Reading a Designed Interface: Ribonuclease VapC and a 65-Residue Minibinder

The target is Ribonuclease VapC from the Terrabacteria group; the sequence may be one domain of it: MIAVLTDTSVLLKWFHLEGEDEVPAARAMLRAHRAEQVDVKILDLSMYELGNILLRKLGWTARDVADQLDDVHILCGSPLALVDVWRREAADLAEQHGLSFYDAAFAAAARGLGVSLVSADRQLLAAGLAESVTGYLERMRLS
The binder is a minibinder, and this starting design is the first parent: MTYPARDAYRALLAEAEREGIHPKRVVFWLVVFVPGFDPESDEALDTVEVTEEQLQQVRANLARR

Structure prediction before any mutation:
């Protein structure tokens, strides 16, 4: 079973946010993970970003935020922590590609794990550091 | 026994409201367990079927506290 890293842009599509693109593809990836066709990994950073969006942008209660983060944890397992080597590489990638440190951290983690990064973030895609959800599913024949 | 996705979704939303569960958590788990579920597609809601086993799996994950 092949592992893949997603960033927060993909996780957001799982909750069916208004105006999101690629929602059917993101859902197909989630189902493929549940069916053990891929192993979707997430960074601990995504749990913080998701929690902040749900709480501050969407106005969810603290209980609802905690419950949704628990759901993600149950489905995807323990989020990965950013290790020292990945943080150093993230700084290098951020400088090289004009990325935020947060975006570069996802790219660095994927490289360190030897897995694909799947993202909807246009800067990561343009830098060649990630695949789109639709492109990944087509390449892996998971749809 | 199967249910149209519309009926399963409606029932789960009513249950969630009674239990103080956010409706987006209902969507999340239906997406996980029910292929083709789409809460914004009338066609999917009317044609996709939810089995009793799938419904029980969704409930079990929603009830976890």
């Amino acid at each position: 079973m092949i592992a893949v890293l997603t960033d927060t842009s993909v996780l957001l599509k799982w909750f069916h946010l208004e105006g999101e693109d690629e929602v059917p593809a993101a859902r197909a990836m989630l189902r493929a993970h549940r069916a053990e066709q891929v192993d979707v990994k997430i960074l601990d950073l995504s749990m913080y970003e998701l929690g902040n969006i749900l709480l501050r942008k969407l106005g969810w209660t603290a209980r609802d935020v905690a419950d949704q983060l628990d759901d993600v944890h149950i489905l995807c397992g323990s989020p990965l922590a950013l290790v020292d080597v990945w943080r150093r590489e993230a700084a290098d990638l951020a400088e090289q590609h004009g990325l935020s440190f947060y975006d570069a951290a996802f790219a660095a983690a994927a490289r360190g794990l030897g897995v694909s990064l799947v993202s909807a973030d246009r800067q990561l895609l343009a830098a060649g550091l990630a695949e789109s959800v639709t492109g990944y599913l087509e390449r892996m024949r998971l749809s | 026994m199967t249910y149209p996705a519309r009926d399963a979704y409606r029932a789960l939303l009513a249950e969630a409201e009674r239990e103080g569960i956010h409706p987006k958590r209902v969507v999340f788990w239906l997406v996980v367990f029910v292929p083709g579920f789409d809460p914004e597609s009338d066609e999917a809601l009317d044609t996709v079927e939810v089995t009793e086993e799938q419904l029980q799996q969704v409930r079990a994950n929603l009830a976890r506290r």

VapC proteins are the toxin halves of bacterial toxin-antitoxin pairs. The target's site is mostly helical and mixes three kinds of surface. Trp14, Phe15, Leu17, Leu30, Trp60, Ile74 and Leu75 offer nonpolar or aromatic contact. Asp64, Asp67, Asp70 and Asp71 are acidic, while Arg27, Arg31, Arg34 and Arg63 are basic. The starting binder meets this site mainly with its second helix, residues 24 to 33, helped by the loops on either side and by Arg64 near its end.

Both the structures and the verdicts below are computed, not measured in a laboratory, so whether any of these proteins really binds is unknown. Each variant carries one edit and is compared with the parent, the best design so far.

1. Binder residue 29 lies in the middle of helix 2. What happens when the edit is tryptophan 29 to tyrosine?
Prediction: the modelled interaction gets much weaker, and the parent stays. Trp29 hydrogen-bonds to target Asp71 and packs against it, and Tyr29 is modelled doing both. The listed contacts therefore don't explain the drop. One possible inference is that tyrosine, being smaller, fills the space less well.

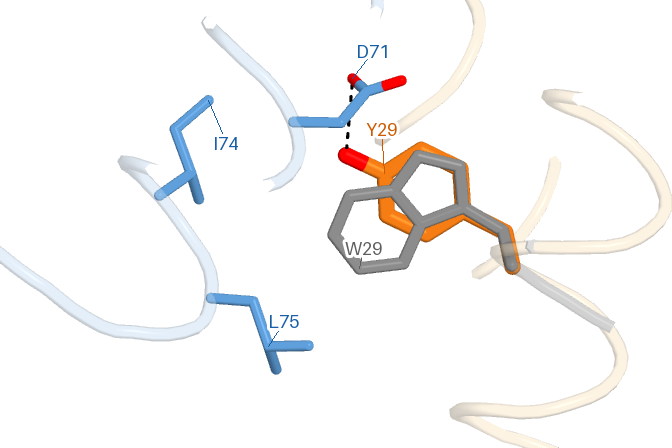
Tryptophan 29 to tyrosine near target Asp71, Ile74 and Leu75, with the old side chain gray, the new one orange and the target blue. Each close-up shows one of several predicted models, with close polar atoms joined by dashes; only those that persist from model to model count as bonds in the text.

2. Binder residue 33 is at the end of helix 2. What does phenylalanine 33 to tyrosine do?
Prediction: binding is about as strong as before, so the parent is kept. Phe33 lies against target Arg34, and so does Tyr33. The aromatic ring remains, and the added hydroxyl finds no listed partner, which probably accounts for the small effect. Binder Val27 also picks up contact with target His16, without visible benefit.

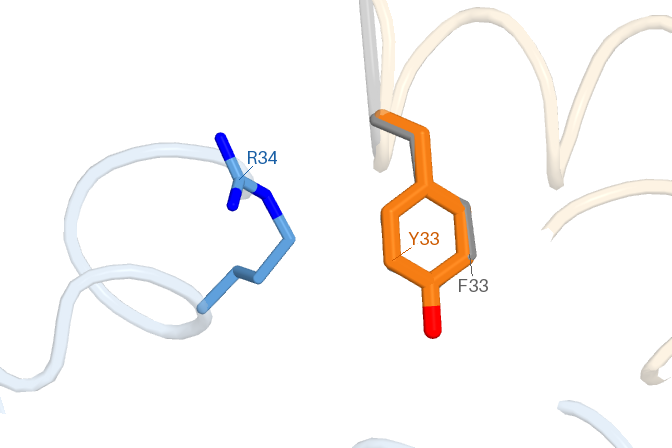
Phenylalanine 33 to tyrosine beside target Arg34.

3. Binder residue 25 sits near the start of helix 2. How does arginine 25 to lysine fare?
Prediction: much weaker binding, and no change of parent. Arg25 forms salt bridges with two target acids, Asp67 and Asp71, and packs on Asp67. Lys25 keeps only the link to Asp71, packing there instead. Binder His22 also loses its hydrogen bond to target Trp60. The likely reason is that lysine, though still positive, doesn't serve both acids at once.

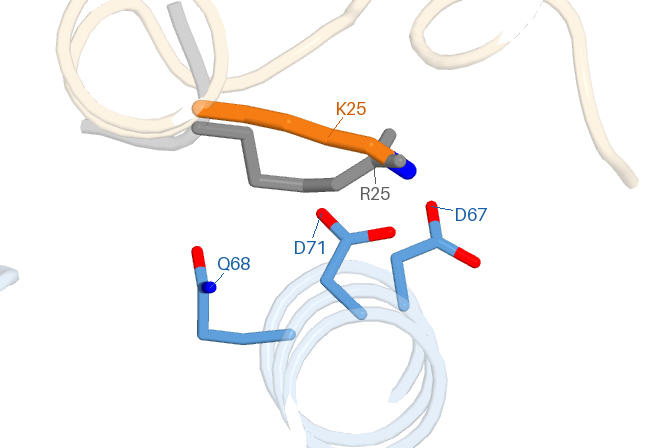
Arginine 25 to lysine near target Asp67, Gln68 and Asp71.

4. Binder residue 36 is in the loop after helix 2. Does glycine 36 to glutamine matter?
Prediction: hardly at all; the modelled interaction stays level and the parent remains. Gly36 only grazes target Arg31, and Gln36 does no more. A longer polar side chain presumably adds little when it gains no new partner.

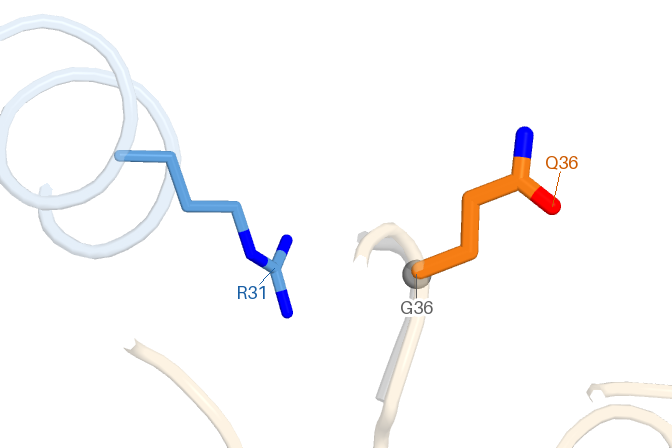
Glycine 36 to glutamine near target Arg31.

5. Binder residue 28 is in helix 2, one turn on from residue 24. What follows from phenylalanine 28 to glutamine?
Prediction: stronger binding, and this variant becomes the parent. Phe28 packs on target Trp14, Phe15, Asp71 and Leu75. Gln28 keeps Phe15 and Leu75, gives up the other packing, and hydrogen-bonds to Gln68 and Asp71. Nearby, binder Lys24 gains contact with Phe15, and Trp29 with Ile74 and Leu75, while the backbone hydrogen bond from Val34 to Arg31 is lost. A polar side chain probably suits this spot because polar target groups sit beside the nonpolar ones.

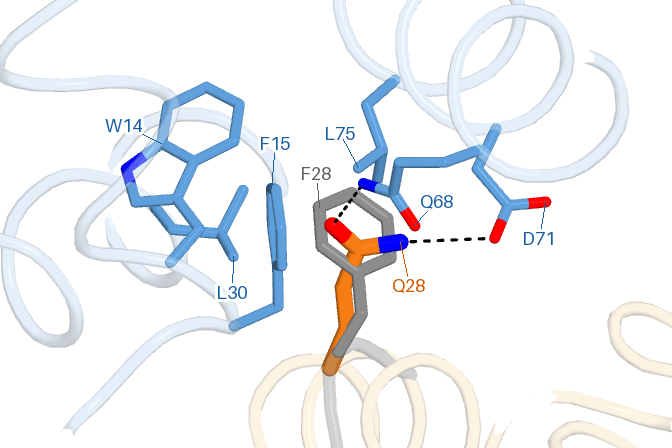
Phenylalanine 28 to glutamine among target Trp14, Phe15, Leu30, Gln68, Asp71 and Leu75.

6. The same position again: what does glutamine 28 to histidine do?
Prediction: the modelled interaction becomes much weaker, and the parent holds. His28 still packs on target Phe15 and Leu75, but both hydrogen bonds, to Gln68 and Asp71, are gone. Binder Trp29 also loses its contact with Ile74. The lost hydrogen bonds are a reasonable explanation: histidine is polar too, yet here it isn't modelled reaching the same partners.

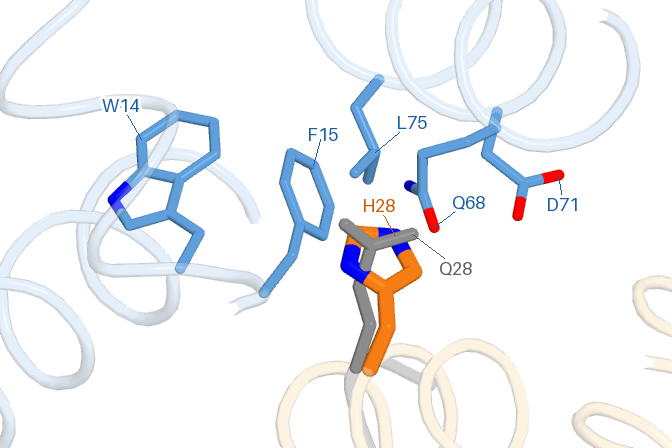
Glutamine 28 to histidine near target Trp14, Phe15, Gln68, Asp71 and Leu75.

7. Binder residue 39 is in the loop that follows helix 2. What is the effect of proline 39 to valine?
Prediction: no real difference, so the parent is unchanged. Pro39 lightly touches target Leu17 and Arg27. Val39 packs properly on Leu17, a sensible match of nonpolar groups, but that small gain appears too little to shift the result.

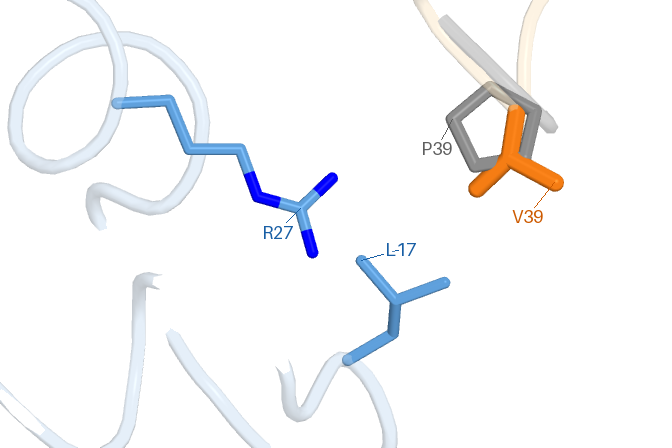
Proline 39 to valine near target Leu17 and Arg27.

8. Binder residue 24 is at the start of helix 2. What does lysine 24 to glutamate, a reversal of charge, bring about?
Prediction: the modelled interaction gets stronger, and the variant is the new parent. Lys24 packs on target Phe15, His16 and Trp60. Glu24 keeps all three, adds Leu17, and hydrogen-bonds to His16 and to the backbone of Leu17. Binder Val27 also reaches Leu17, although Asp38 loses its salt bridge with Arg27. The new hydrogen bonds are the likeliest source of the gain.

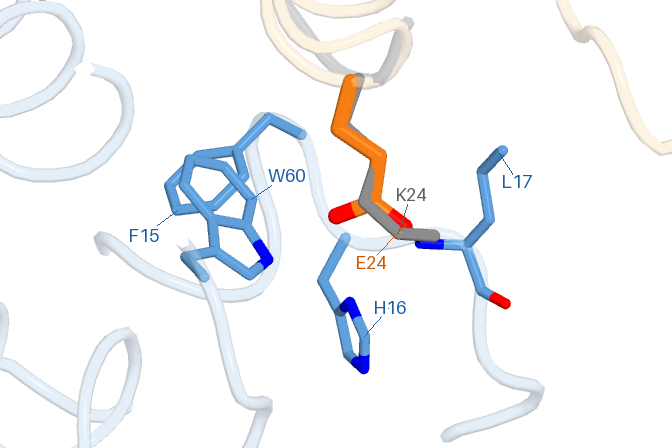
Lysine 24 to glutamate near target Phe15, His16, Leu17 and Trp60.

9. Binder residue 4 is in the short first strand. Does proline 4 to valine change anything?
Prediction: binding stays about level, and the parent with it. Neither Pro4 nor Val4 has a steady contact with the target, which fits the flat result. The hydrogen bond from binder Gln28 to target Asp71 does disappear in this model, without a clear penalty.

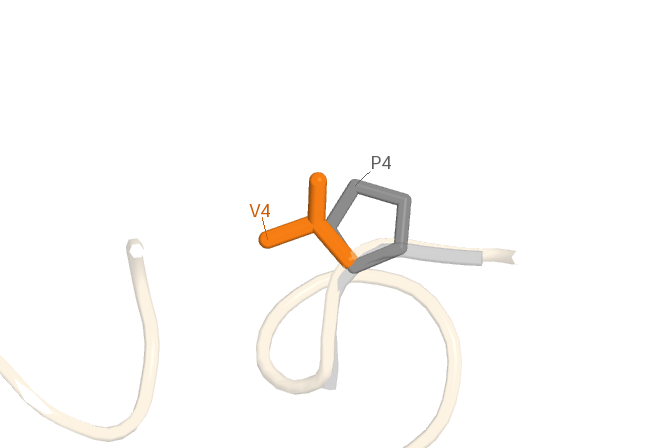
Proline 4 to valine, with no target residue close enough to be drawn.

10. Binder residue 31 is in the later part of helix 2. What if the edit is valine 31 to alanine?
Prediction: the two designs come out about even, and the parent is retained. Val31 packs on target Arg27 and Arg31, and its backbone hydrogen-bonds to Arg31. Ala31 keeps that backbone bond and the Arg27 contact but loses the packing on Arg31. Elsewhere, Glu24 loses its contacts with Leu17, and Phe37 its backbone bond to Arg31. Those losses would suggest a weaker result, so the contacts don't fully explain this one.

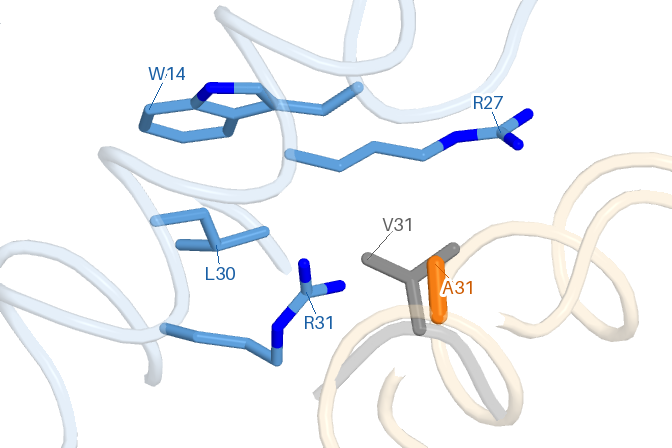
Valine 31 to alanine near target Trp14, Arg27, Leu30 and Arg31.

11. Back to binder residue 25: how does arginine 25 to glutamine do?
Prediction: weaker binding, leaving the parent in place. Arg25's salt bridges with target Asp67 and Asp71 vanish, as does its packing on Asp67; Gln25 has one hydrogen bond, to Gln68. Binder Arg65 forms a salt bridge with Asp71, which may make up part of the loss. A neutral side chain can't replace the charge pairing with the two acids.

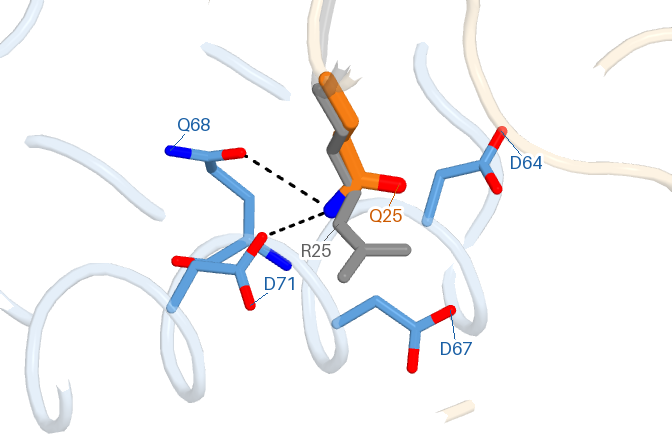
Arginine 25 to glutamine near target Asp64, Asp67, Gln68 and Asp71.

12. Binder residue 24 once more: what comes of glutamate 24 to phenylalanine?
Prediction: the modelled interaction is weaker, and the parent stands. Phe24 packs on the same target residues as Glu24 does: Phe15, His16, Leu17 and Trp60. What it lacks is the hydrogen bonds to His16 and the Leu17 backbone. Binder Asp38 regains its salt bridge with Arg27, yet that doesn't rescue the variant. Packing alone seems not to be enough here.

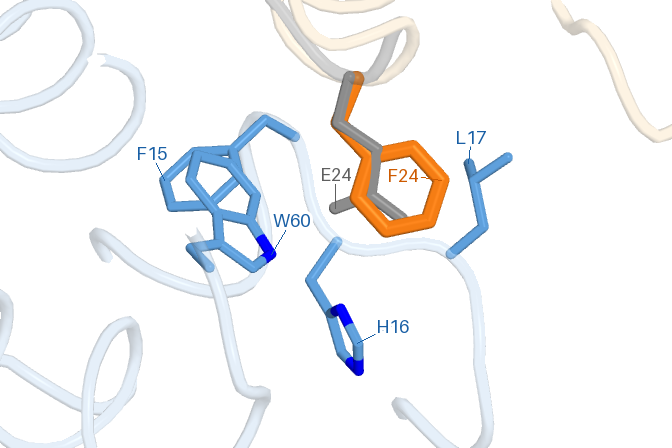
Glutamate 24 to phenylalanine near target Phe15, His16, Leu17 and Trp60.

13. Binder residue 61 is in the last helix. What does asparagine 61 to glutamate do?
Prediction: little or nothing; the parent carries on. Asn61 lightly touches target Asp71 and Ile74, and Glu61 only Ile74. With so slight a contact on either side of the edit, a small effect is unsurprising.

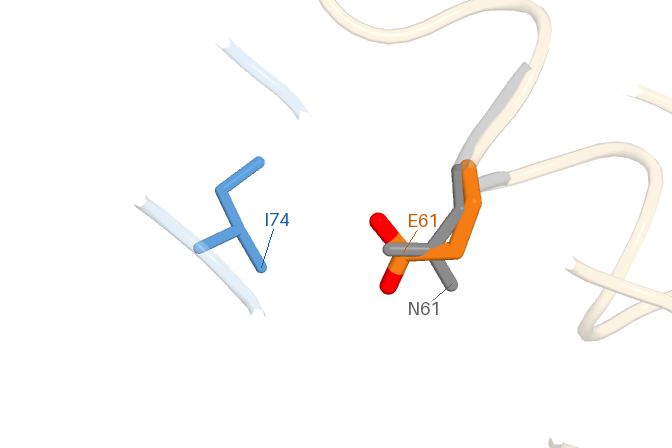
Asparagine 61 to glutamate near target Ile74.

14. Binder residue 34 is in the loop just past helix 2. Is valine 34 to isoleucine felt at the interface?
Prediction: not noticeably, as binding is about equal and the parent keeps its place. Both Val34 and Ile34 make only slight contact with target Arg31. The extra carbon probably has nothing to press against.

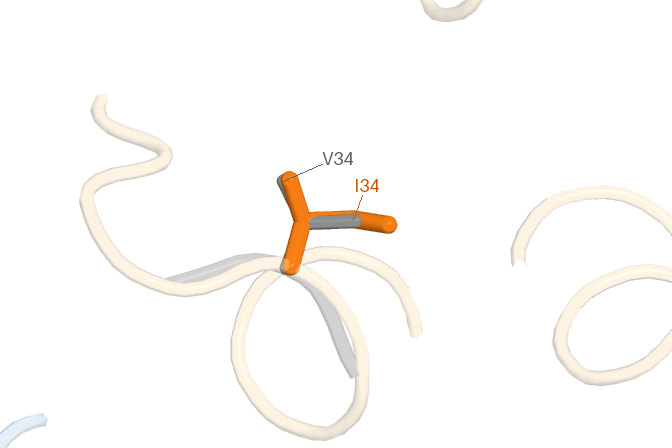
Valine 34 to isoleucine, with no target residue close enough to be drawn.

15. Binder residue 39 returns: what does proline 39 to glutamate do?
Prediction: binding becomes stronger, and this variant takes over as the parent. Pro39 packs on target Leu17; Glu39 does too, and adds a salt bridge with Arg27. Binder Arg64 also gains a salt bridge with Asp67, while Glu24 and Val27 lose their contacts with Leu17. The new pairing of opposite charges at Arg27 is the likely benefit, since valine here packed on Leu17 without improving the result.

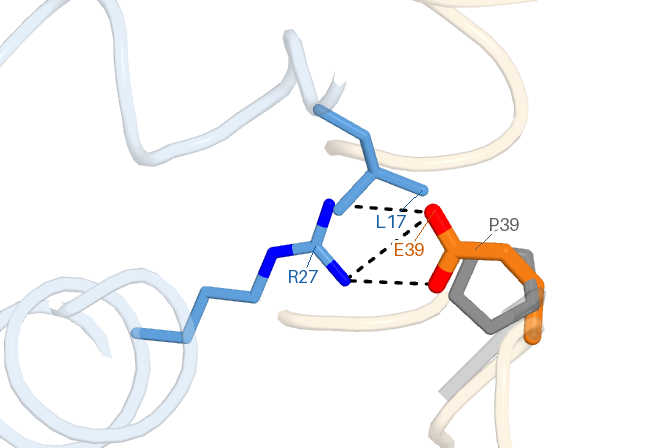
Proline 39 to glutamate near target Leu17 and Arg27.

16. At binder residue 28, what is the result of glutamine 28 to lysine?
Prediction: much weaker binding, with the parent unmoved. That is surprising at the site itself: Lys28 keeps contact with target Phe15 and Leu75 and the hydrogen bond to Gln68, and adds packing and a salt bridge with Asp71. Further off, binder Glu24 loses Phe15, and Glu39 and Glu40 lose Leu17. Those losses may contribute, but the contacts don't clearly account for so large a drop.

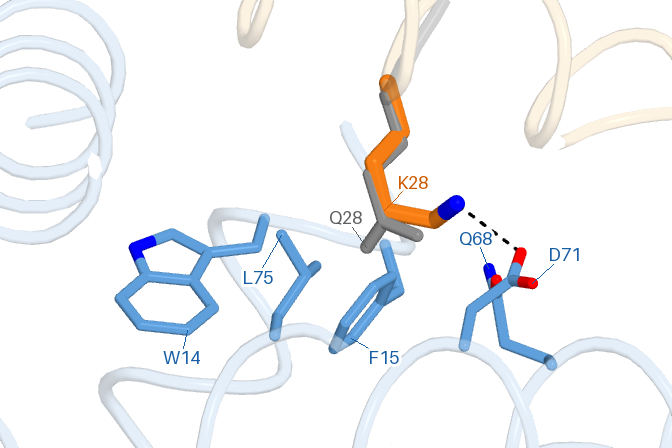
Glutamine 28 to lysine near target Trp14, Phe15, Gln68, Asp71 and Leu75.

17. And what does glutamine 28 to phenylalanine do, now that the surroundings have changed?
Prediction: the modelled interaction weakens, and the parent is kept. Phe28 packs widely, on target Trp14, Phe15, Asp71, Val72 and Leu75, but loses the hydrogen bond to Gln68. Binder Trp29 lets go of Ile74 and Leu75, and Glu24 of Phe15. As in the first comparison of these two residues, more packing by the ring doesn't seem to make up for lost polar contact.

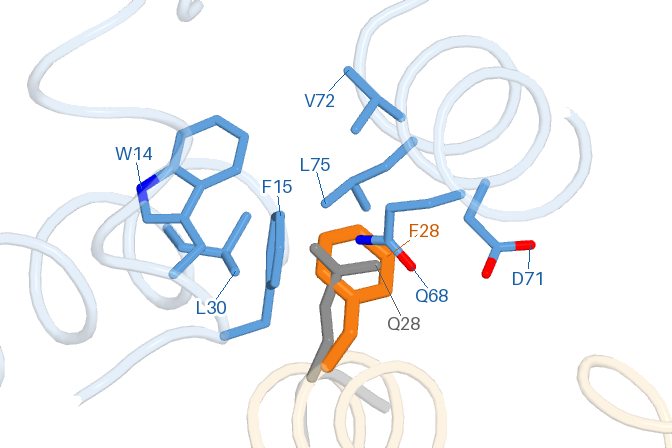
Glutamine 28 to phenylalanine near target Trp14, Phe15, Leu30, Gln68, Asp71, Val72 and Leu75.

The best design overall is the variant from paragraph 15, with glutamine 28, glutamate 24 and glutamate 39; its predicted binding is much stronger than the starting design's: MTYPARDAYRALLAEAEREGIHPERVVQWLVVFVPGFDEESDEALDTVEVTEEQLQQVRANLARR

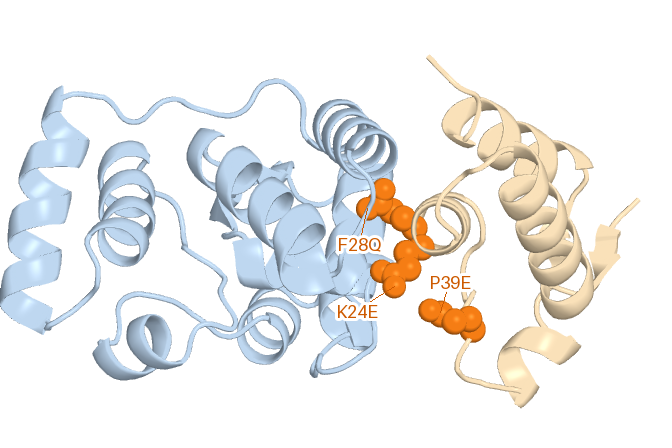
The whole complex, with the target pale blue, the binder pale orange, and the side chains that differ from the starting design as orange spheres.

What this target wants from a binder, as far as the predictions favor it, is a helix that combines packing with well-placed polar and charged groups. At position 25, arginine is favored, facing target Asp67 and Asp71; both lysine and glutamine do worse. At position 28, glutamine is favored, touching Phe15 and Leu75 while hydrogen-bonding to Gln68. Phenylalanine, histidine and lysine all fall short there, though lysine's failure is poorly explained. At position 24, glutamate does better than lysine or phenylalanine, apparently because it adds hydrogen bonds at His16 to its packing. At position 39, an acid that can pair with Arg27 is favored over proline or valine. Tryptophan is preferred to tyrosine at position 29, for reasons the contacts leave open.

Positions 4, 31, 33, 34, 36 and 61 tolerate the single edits tried, so they look like poor places to seek large gains, although other residues there remain untested. The binder's His22, Val32 and Phe37 also touch the target but were never varied.

The predictions advise against giving up the arginine at position 25, and against trading hydrogen bonds for a larger nonpolar surface at positions 24 and 28. They also caution against judging an edit by its own contacts alone: lysine 28 gains a salt bridge and is still predicted to bind much more weakly.